Redesigning a minibinder for a putative nucleotidyltransferase

The target is a putative nucleotidyltransferase from Gammaproteobacteria.

Target sequence: MESPARNEIHNESALLEALAELAAENADIAVLWLYGSRATGHATAISDIDLAIAFERHDESAWEHRLRPETLALEWAQSLELPSSQLSIVDINTAPIHLALNIIKADRVLYVRDPSRLAREENRISSIWEIDHLHHQRQAE

Starting minibinder: SLEERIEKAFRDFRRELAEIFMEFFEEVRKLFRKVAEEGSESSEESIKSLIEKIIIYLILLVRLIKRRPRQFVEEIEEIIEEEEQ

Here is the predicted structure of the unmutated complex.
């Protein structure tokens, strides 16, 4: 059997496994998605690592909501010995809707604590897209 | 229409940026108020803790300001591609 020979492929699998392990250790993470170039197979070793998270907790302030994904990205970059600028985390519930649509369409789920939460987010995001898509189709007919 | 979707996206992005800055300054103001309410009994440790929190907030603010415009441009590109279908 031919082994994966490239460092990029070998490092990529180890990276994704480490990310899933980090998510599993954090009770506030219900779902972890990979998106962007790494999700579509167009990445290099220096490509950004684009992640989305469905968080369990609701923070009390808008600033705390904004802090949570950025704080986590800094912590994970440190744990993985990566440049902090390479790792990006977005909260799936506050992401721009077009980004959220792209994330669920890529369907690259790295970790799931709560499958019912994953289904709820997919349904919410898909419903918004289906309404818009159905509207455009009817206008074209 | 494409124009309406793009215009809305720009308005939402500008509002979001303004909210980020307002939220940041409000949180910094709260930190200063807490130390000021301690009055002349403020300790070196209270002031050090305040400075550390402000530095962390600044680091996170810079991350947000660098990433949100990139995400916004990607959103605009997706809107354009979707409408050209």

All structures here, and all verdicts on binding, are computed rather than measured.

Binding with the binder replacement R63K is predicted to worsen sharply. The original arginine forms a salt bridge with target E70, rests against target L74 and hydrogen-bonds to the target backbone at S84 and L87. The lysine design has no reliable bound structure. Since lysine keeps the charge, this site probably needs arginine's broad, hydrogen-bonding tip. The starting design remains the current lead.

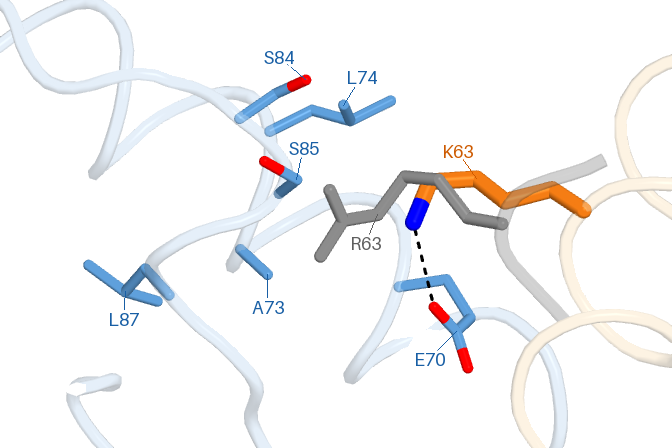
R63K near target E70, A73, L74, S84, S85 and L87, with the old side chain gray, the new one orange and target residues blue. Throughout, dashed lines are the polar contacts of just the one model drawn; only those that persist from model to model count as bonds in the text.

The predicted outcome of E19Y/L64M/E82Y is no real change in binding. Binder position 19 gives up its salt bridge to target R66, while M64 keeps leucine's contacts and adds target W63 and L67. Position 82 moves its hydrogen bond from target H98 to H133. Gains and losses may cancel, and none of these replacements is kept.

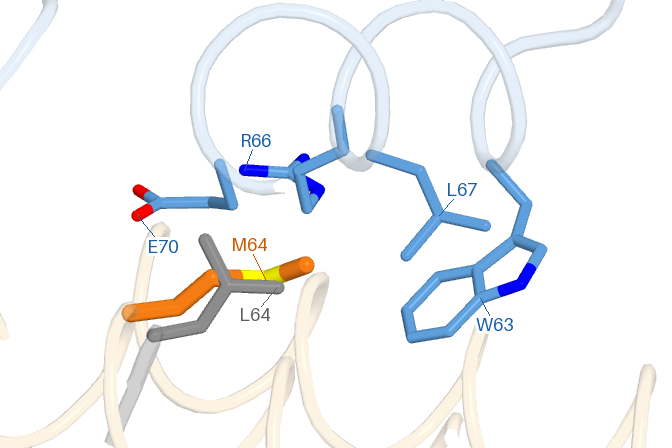
L64M with target W63, R66, L67 and E70.

Here's the takeaway for E27Q/L60I/R70Q: predicted binding holds steady. Binder Q27 still lies against target W63, and I60 trades target L74 for W63. Binder Q70 loses arginine's salt bridges to target D48 and D50, suggesting that they are dispensable or compensated for here. The current lead stays.

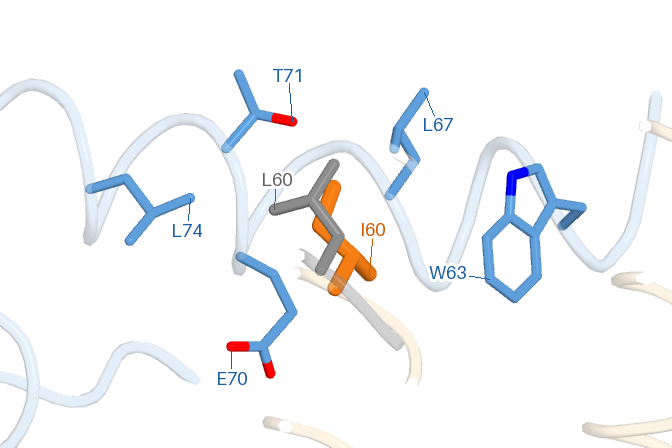
L60I with target W63, L67, E70, T71 and L74.

With E23F, modelled binding weakens drastically. Binder E23 fits against target A62, W63 and R66 and pairs with the charge of R66. Phenylalanine puts a bulky ring there with no polar group to offer the arginine, which may be why no convincing complex emerges.

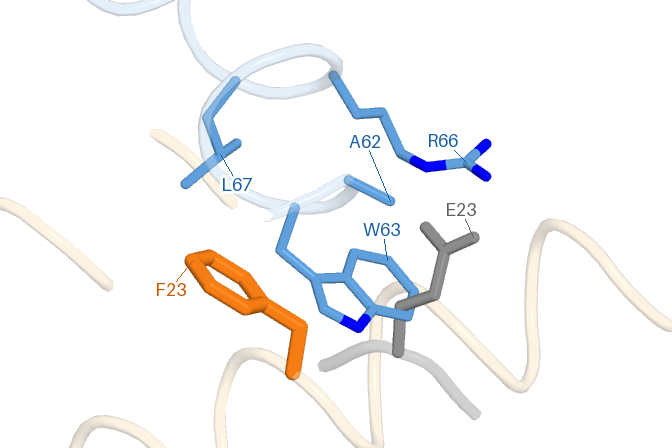
E23F with target A62, W63, R66 and L67.

E23V/E27V/L61E is likely a major setback for predicted binding. All three original binder residues touch target W63, and the new design cannot be placed with confidence. Shorter side chains and a new charge could disrupt the cover around that ring, but the replacements cannot be judged separately.

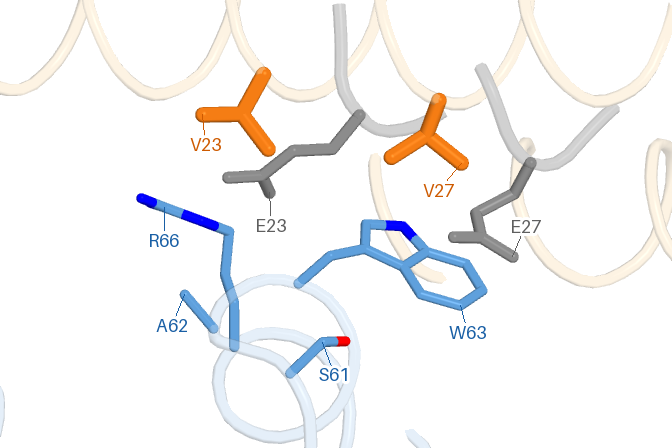
E23V and E27V with target S61, A62, W63 and R66.

The E23W/R68Y/R70Y design's predicted affinity probably sinks below that of the current lead. Binder W23 contacts target W63 and L67 but loses the salt bridge to R66, and binder I20, F24 and E27 lose their packing, perhaps crowded out by the large ring. Binder Y68 leaves target P96, and Y70 gives up target D48 and D50. Any of these losses could contribute.

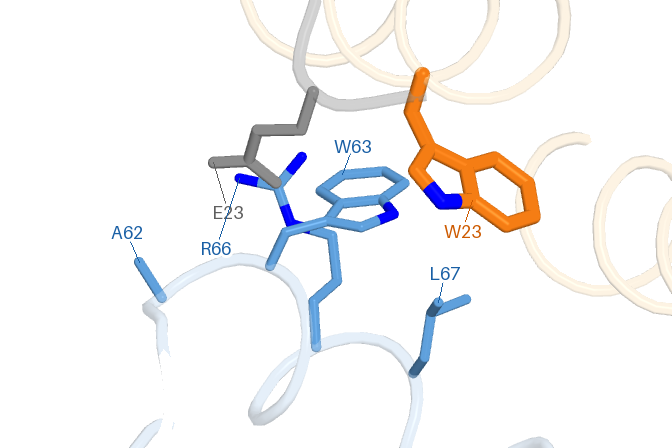
E23W with target A62, W63, R66 and L67.

Binding with E23R is predicted to worsen greatly, leaving no trustworthy bound structure. The glutamate that attracts target R66 becomes a long, positively charged side chain, so repulsion and crowding are plausible causes.

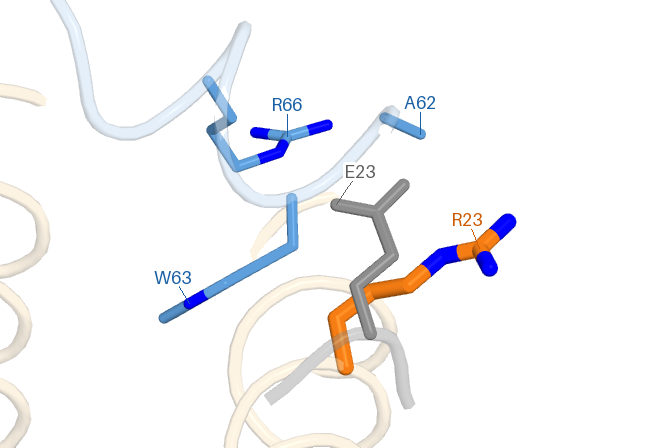
E23R with target A62, W63 and R66.

The computed outcome of E19Y/E23W/L60D is a large loss of binding. The design removes glutamates that pair with target R66 and puts an acid where binder L60 meets target L67, E70 and L74. The complex is too uncertain to inspect. E19Y and E23W have each appeared in designs that still dock, which casts suspicion on L60D without isolating it.

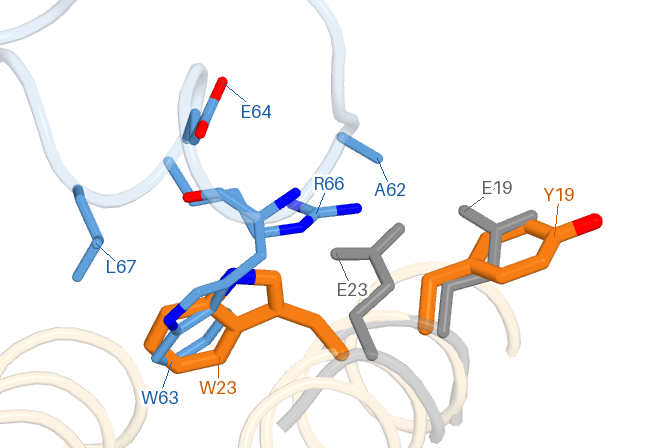
E23W and E19Y, laid onto the earlier design's pose, with target A62, W63, E64, R66 and L67.

Here's the takeaway for E27R/R63E/L64F: predicted binding deteriorates severely. Reversing the charge of binder R63 would set an acid against target E70, while the other replacements alter the packing around target W63 and R66. The reversal is a plausible culprit, given that even lysine fares badly there, but there is no dependable structure to check.

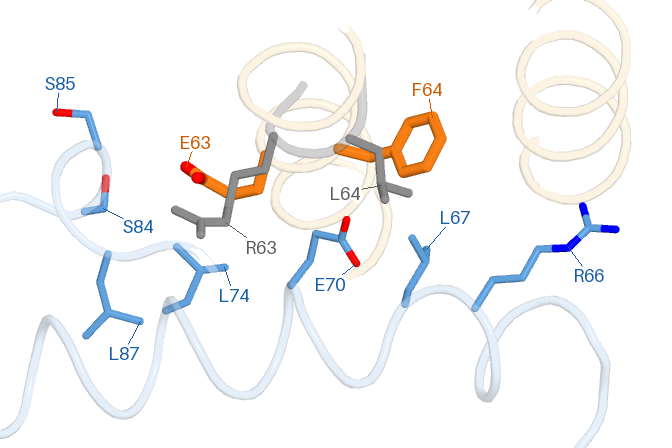
R63E and L64F with target R66, L67, E70, L74, S84, S85 and L87.

With E74Q, predicted binding improves. Binder E74 has no stable target contact, whereas glutamine grazes target Y35, D50 and L99. Nearby, binder E75 takes over from R68 against target P96. Glutamine's contacts are so light that the benefit may come from removing a negative charge near target D50. This design becomes the current lead.

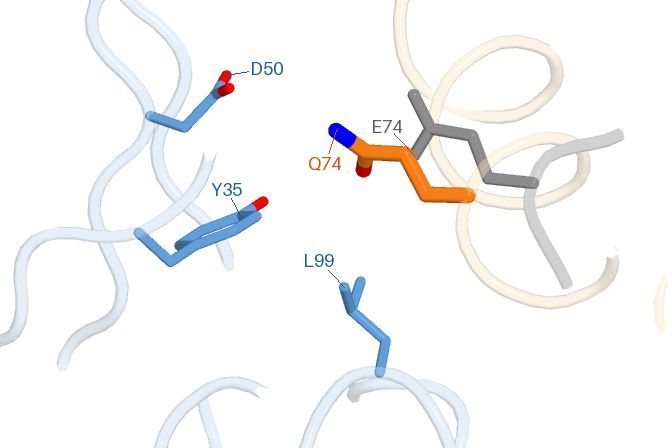
E74Q with target Y35, D50 and L99.

I47L is likely a wash for computed binding. Neither isoleucine nor leucine makes lasting contact with the target from this binder position, so a conservative swap has little to change. It is not kept.

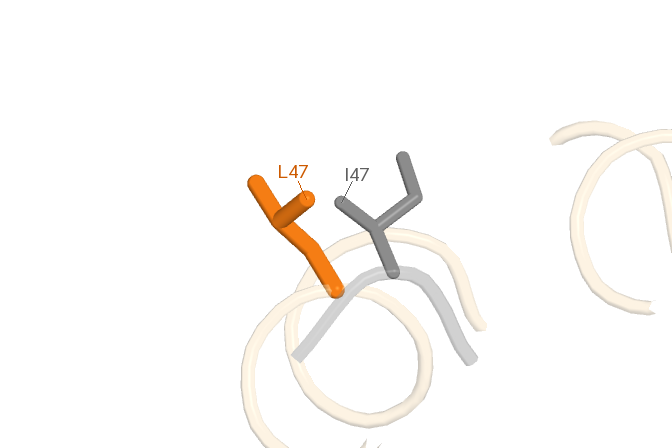
I47L, with no target residue close enough to draw.

The E78R design's predicted affinity probably sinks far below that of the current lead. Binder E78 lies against target H98 and N102 and hydrogen-bonds to N102. Arginine bonds to H98 instead, and binder R5 and I79 lose their hold on that histidine, while binder E75 leaves target P96. The longer, oppositely charged side chain seems to unsettle the whole patch.

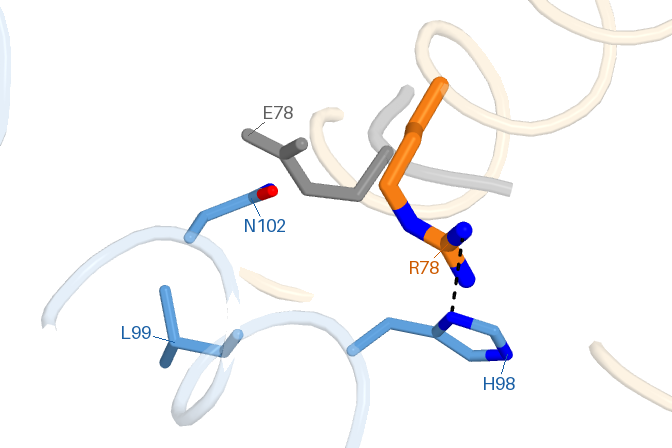
E78R with target H98, L99 and N102.

Binding with E4D is expected to hold. Binder E4 only brushes target Q139, and the shorter aspartate has no persistent contact. The hydrogen bond from binder R5 to target H98 also disappears at little apparent cost. The current lead is unchanged.

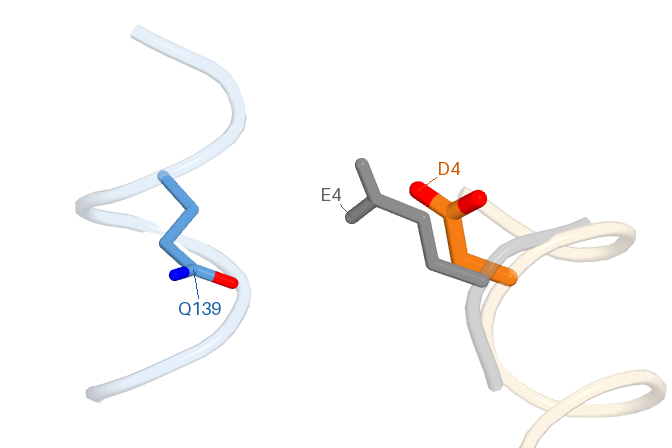
E4D with target Q139.

The predicted outcome of F13R/I47L/Q71F is a loss of binding. Binder R13 gains contact with target P96, and L47 stays out of the interface. Binder F71 gives up glutamine's packing against target L99 and only skims Y35 and S88. The salt bridge between binder E16 and target R66 also breaks, so the damage may extend beyond the replaced sites.

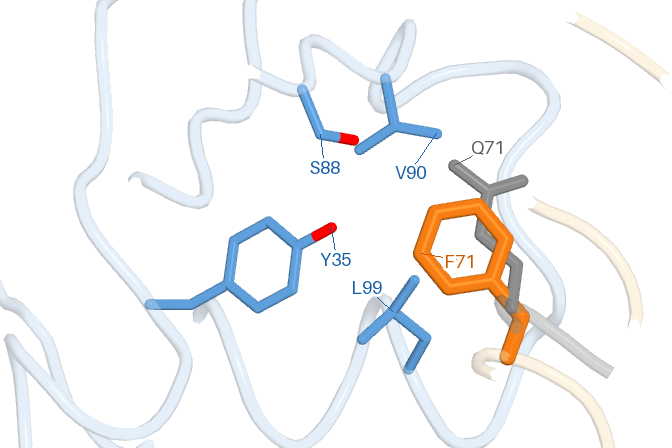
Q71F with target Y35, S88, V90 and L99.

Here's the takeaway for F13R/R70K/Q71F: modelled binding deteriorates. This time binder F71 settles against target V90 and L99, while R13 finds no steady partner. Binder K70 keeps the salt bridge to target D50 but loses D48 and S88. Both designs containing F13R/Q71F separate binder E16 from target R66, which points to that pair of replacements without singling out either.

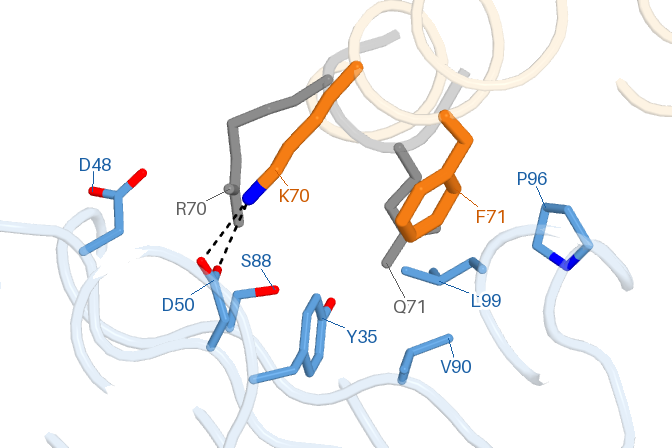
Q71F and R70K with target Y35, D48, D50, S88, V90, P96 and L99.

With E23Q/Y57D/R67A, predicted binding improves. Binder Q23 stays against target W63 and replaces the salt bridge to R66 with a hydrogen bond, so position 23 apparently can do without a charge if it stays polar and similar in size. Binder D57 exchanges tyrosine's packing against target W63 and L67 for a hydrogen bond to W63. Binder A67 loses arginine's salt bridge to target E70. These contacts do not clearly explain the gain, and no single replacement can claim it. All three join E74Q in the current lead.

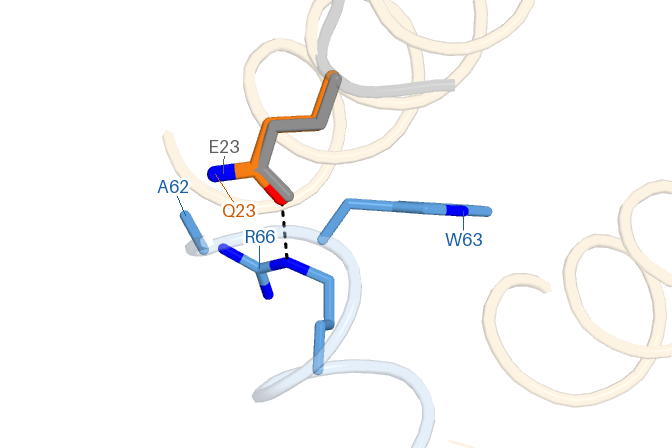
E23Q with target A62, W63 and R66.

I20T is likely a wash in the predictions. Like isoleucine, binder T20 sits against target R66, and it adds a hydrogen bond. That bond may only make up for the lost nonpolar surface, and the current lead keeps I20.

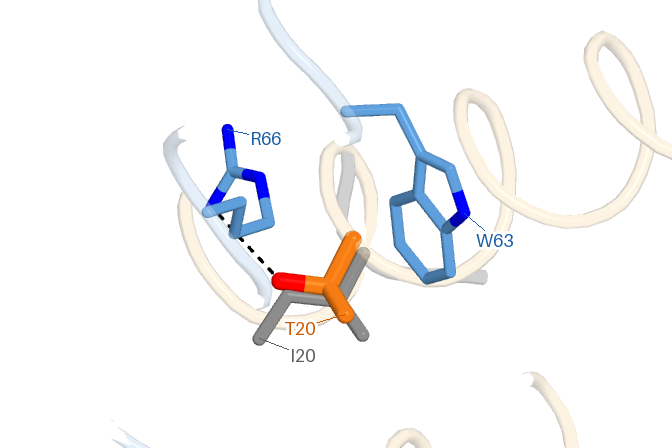
I20T with target W63 and R66.

The I56R design's predicted affinity probably rises above that of the current lead. Binder I56 has no regular target contact, and arginine only just reaches target T71. However, binder K53, a helical turn away, gains a salt bridge to target E64. The benefit may be indirect, or may reflect added positive charge beside an acidic stretch of the target. I56R is kept.

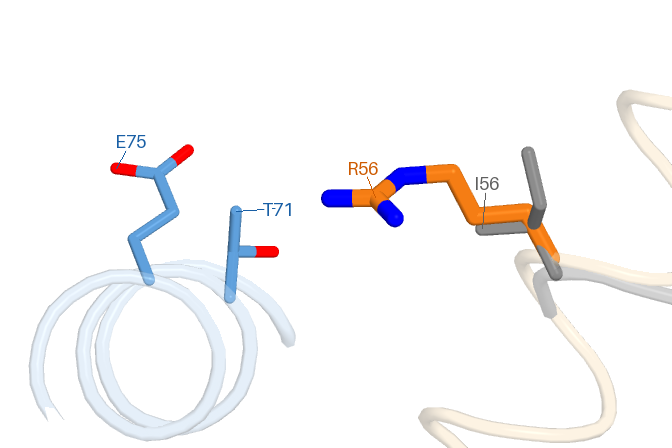
I56R with target T71 and E75.

That last design is the best overall. It carries E23Q/I56R/Y57D/R67A/E74Q, has a confidently modelled interface and is predicted to bind far better than the start.

Final sequence: SLEERIEKAFRDFRRELAEIFMQFFEEVRKLFRKVAEEGSESSEESIKSLIEKIIRDLILLVRLIKARPRQFVQEIEEIIEEEEQ

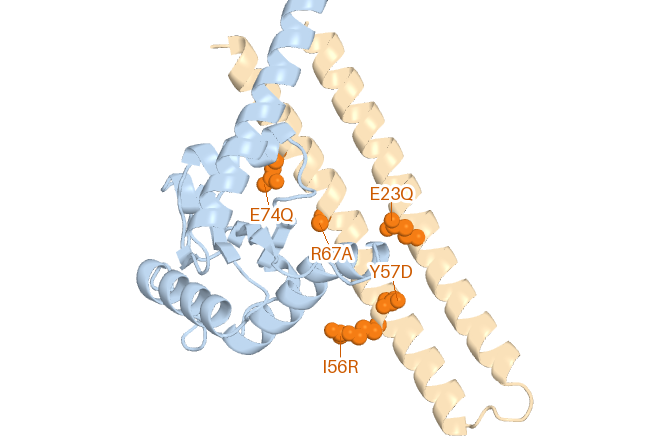
The final complex, with the target pale blue, the binder pale orange and side chains that differ from the start as orange spheres.

The predictions favor a binder that grips the target helix bearing W63, R66 and E70. Binder position 63 calls for arginine, which reaches both target E70 and the nearby backbone. Position 23 suits glutamate or glutamine, either able to lie against target W63 while bonding to R66, which binder E16 and E19 also engage. Binder F24, L60 and L64 supply nonpolar packing, and similar side chains appear tolerated at 60 and 64. Arginine is favored at binder position 56, and aspartate at 57 is part of a favorable combination.

On the target surface around D50, H98 and L99, the predictions favor neutral glutamine over glutamate at binder position 74. They also favor keeping binder E78, which in the final design contacts target H98 and N102 and pairs with K105. They argue against phenylalanine or arginine at binder position 23, lysine at 63 and arginine at 78. On the weaker evidence of combined replacements, they also discourage acids at binder positions 60, 61 and 63, and the F13R/Q71F pair.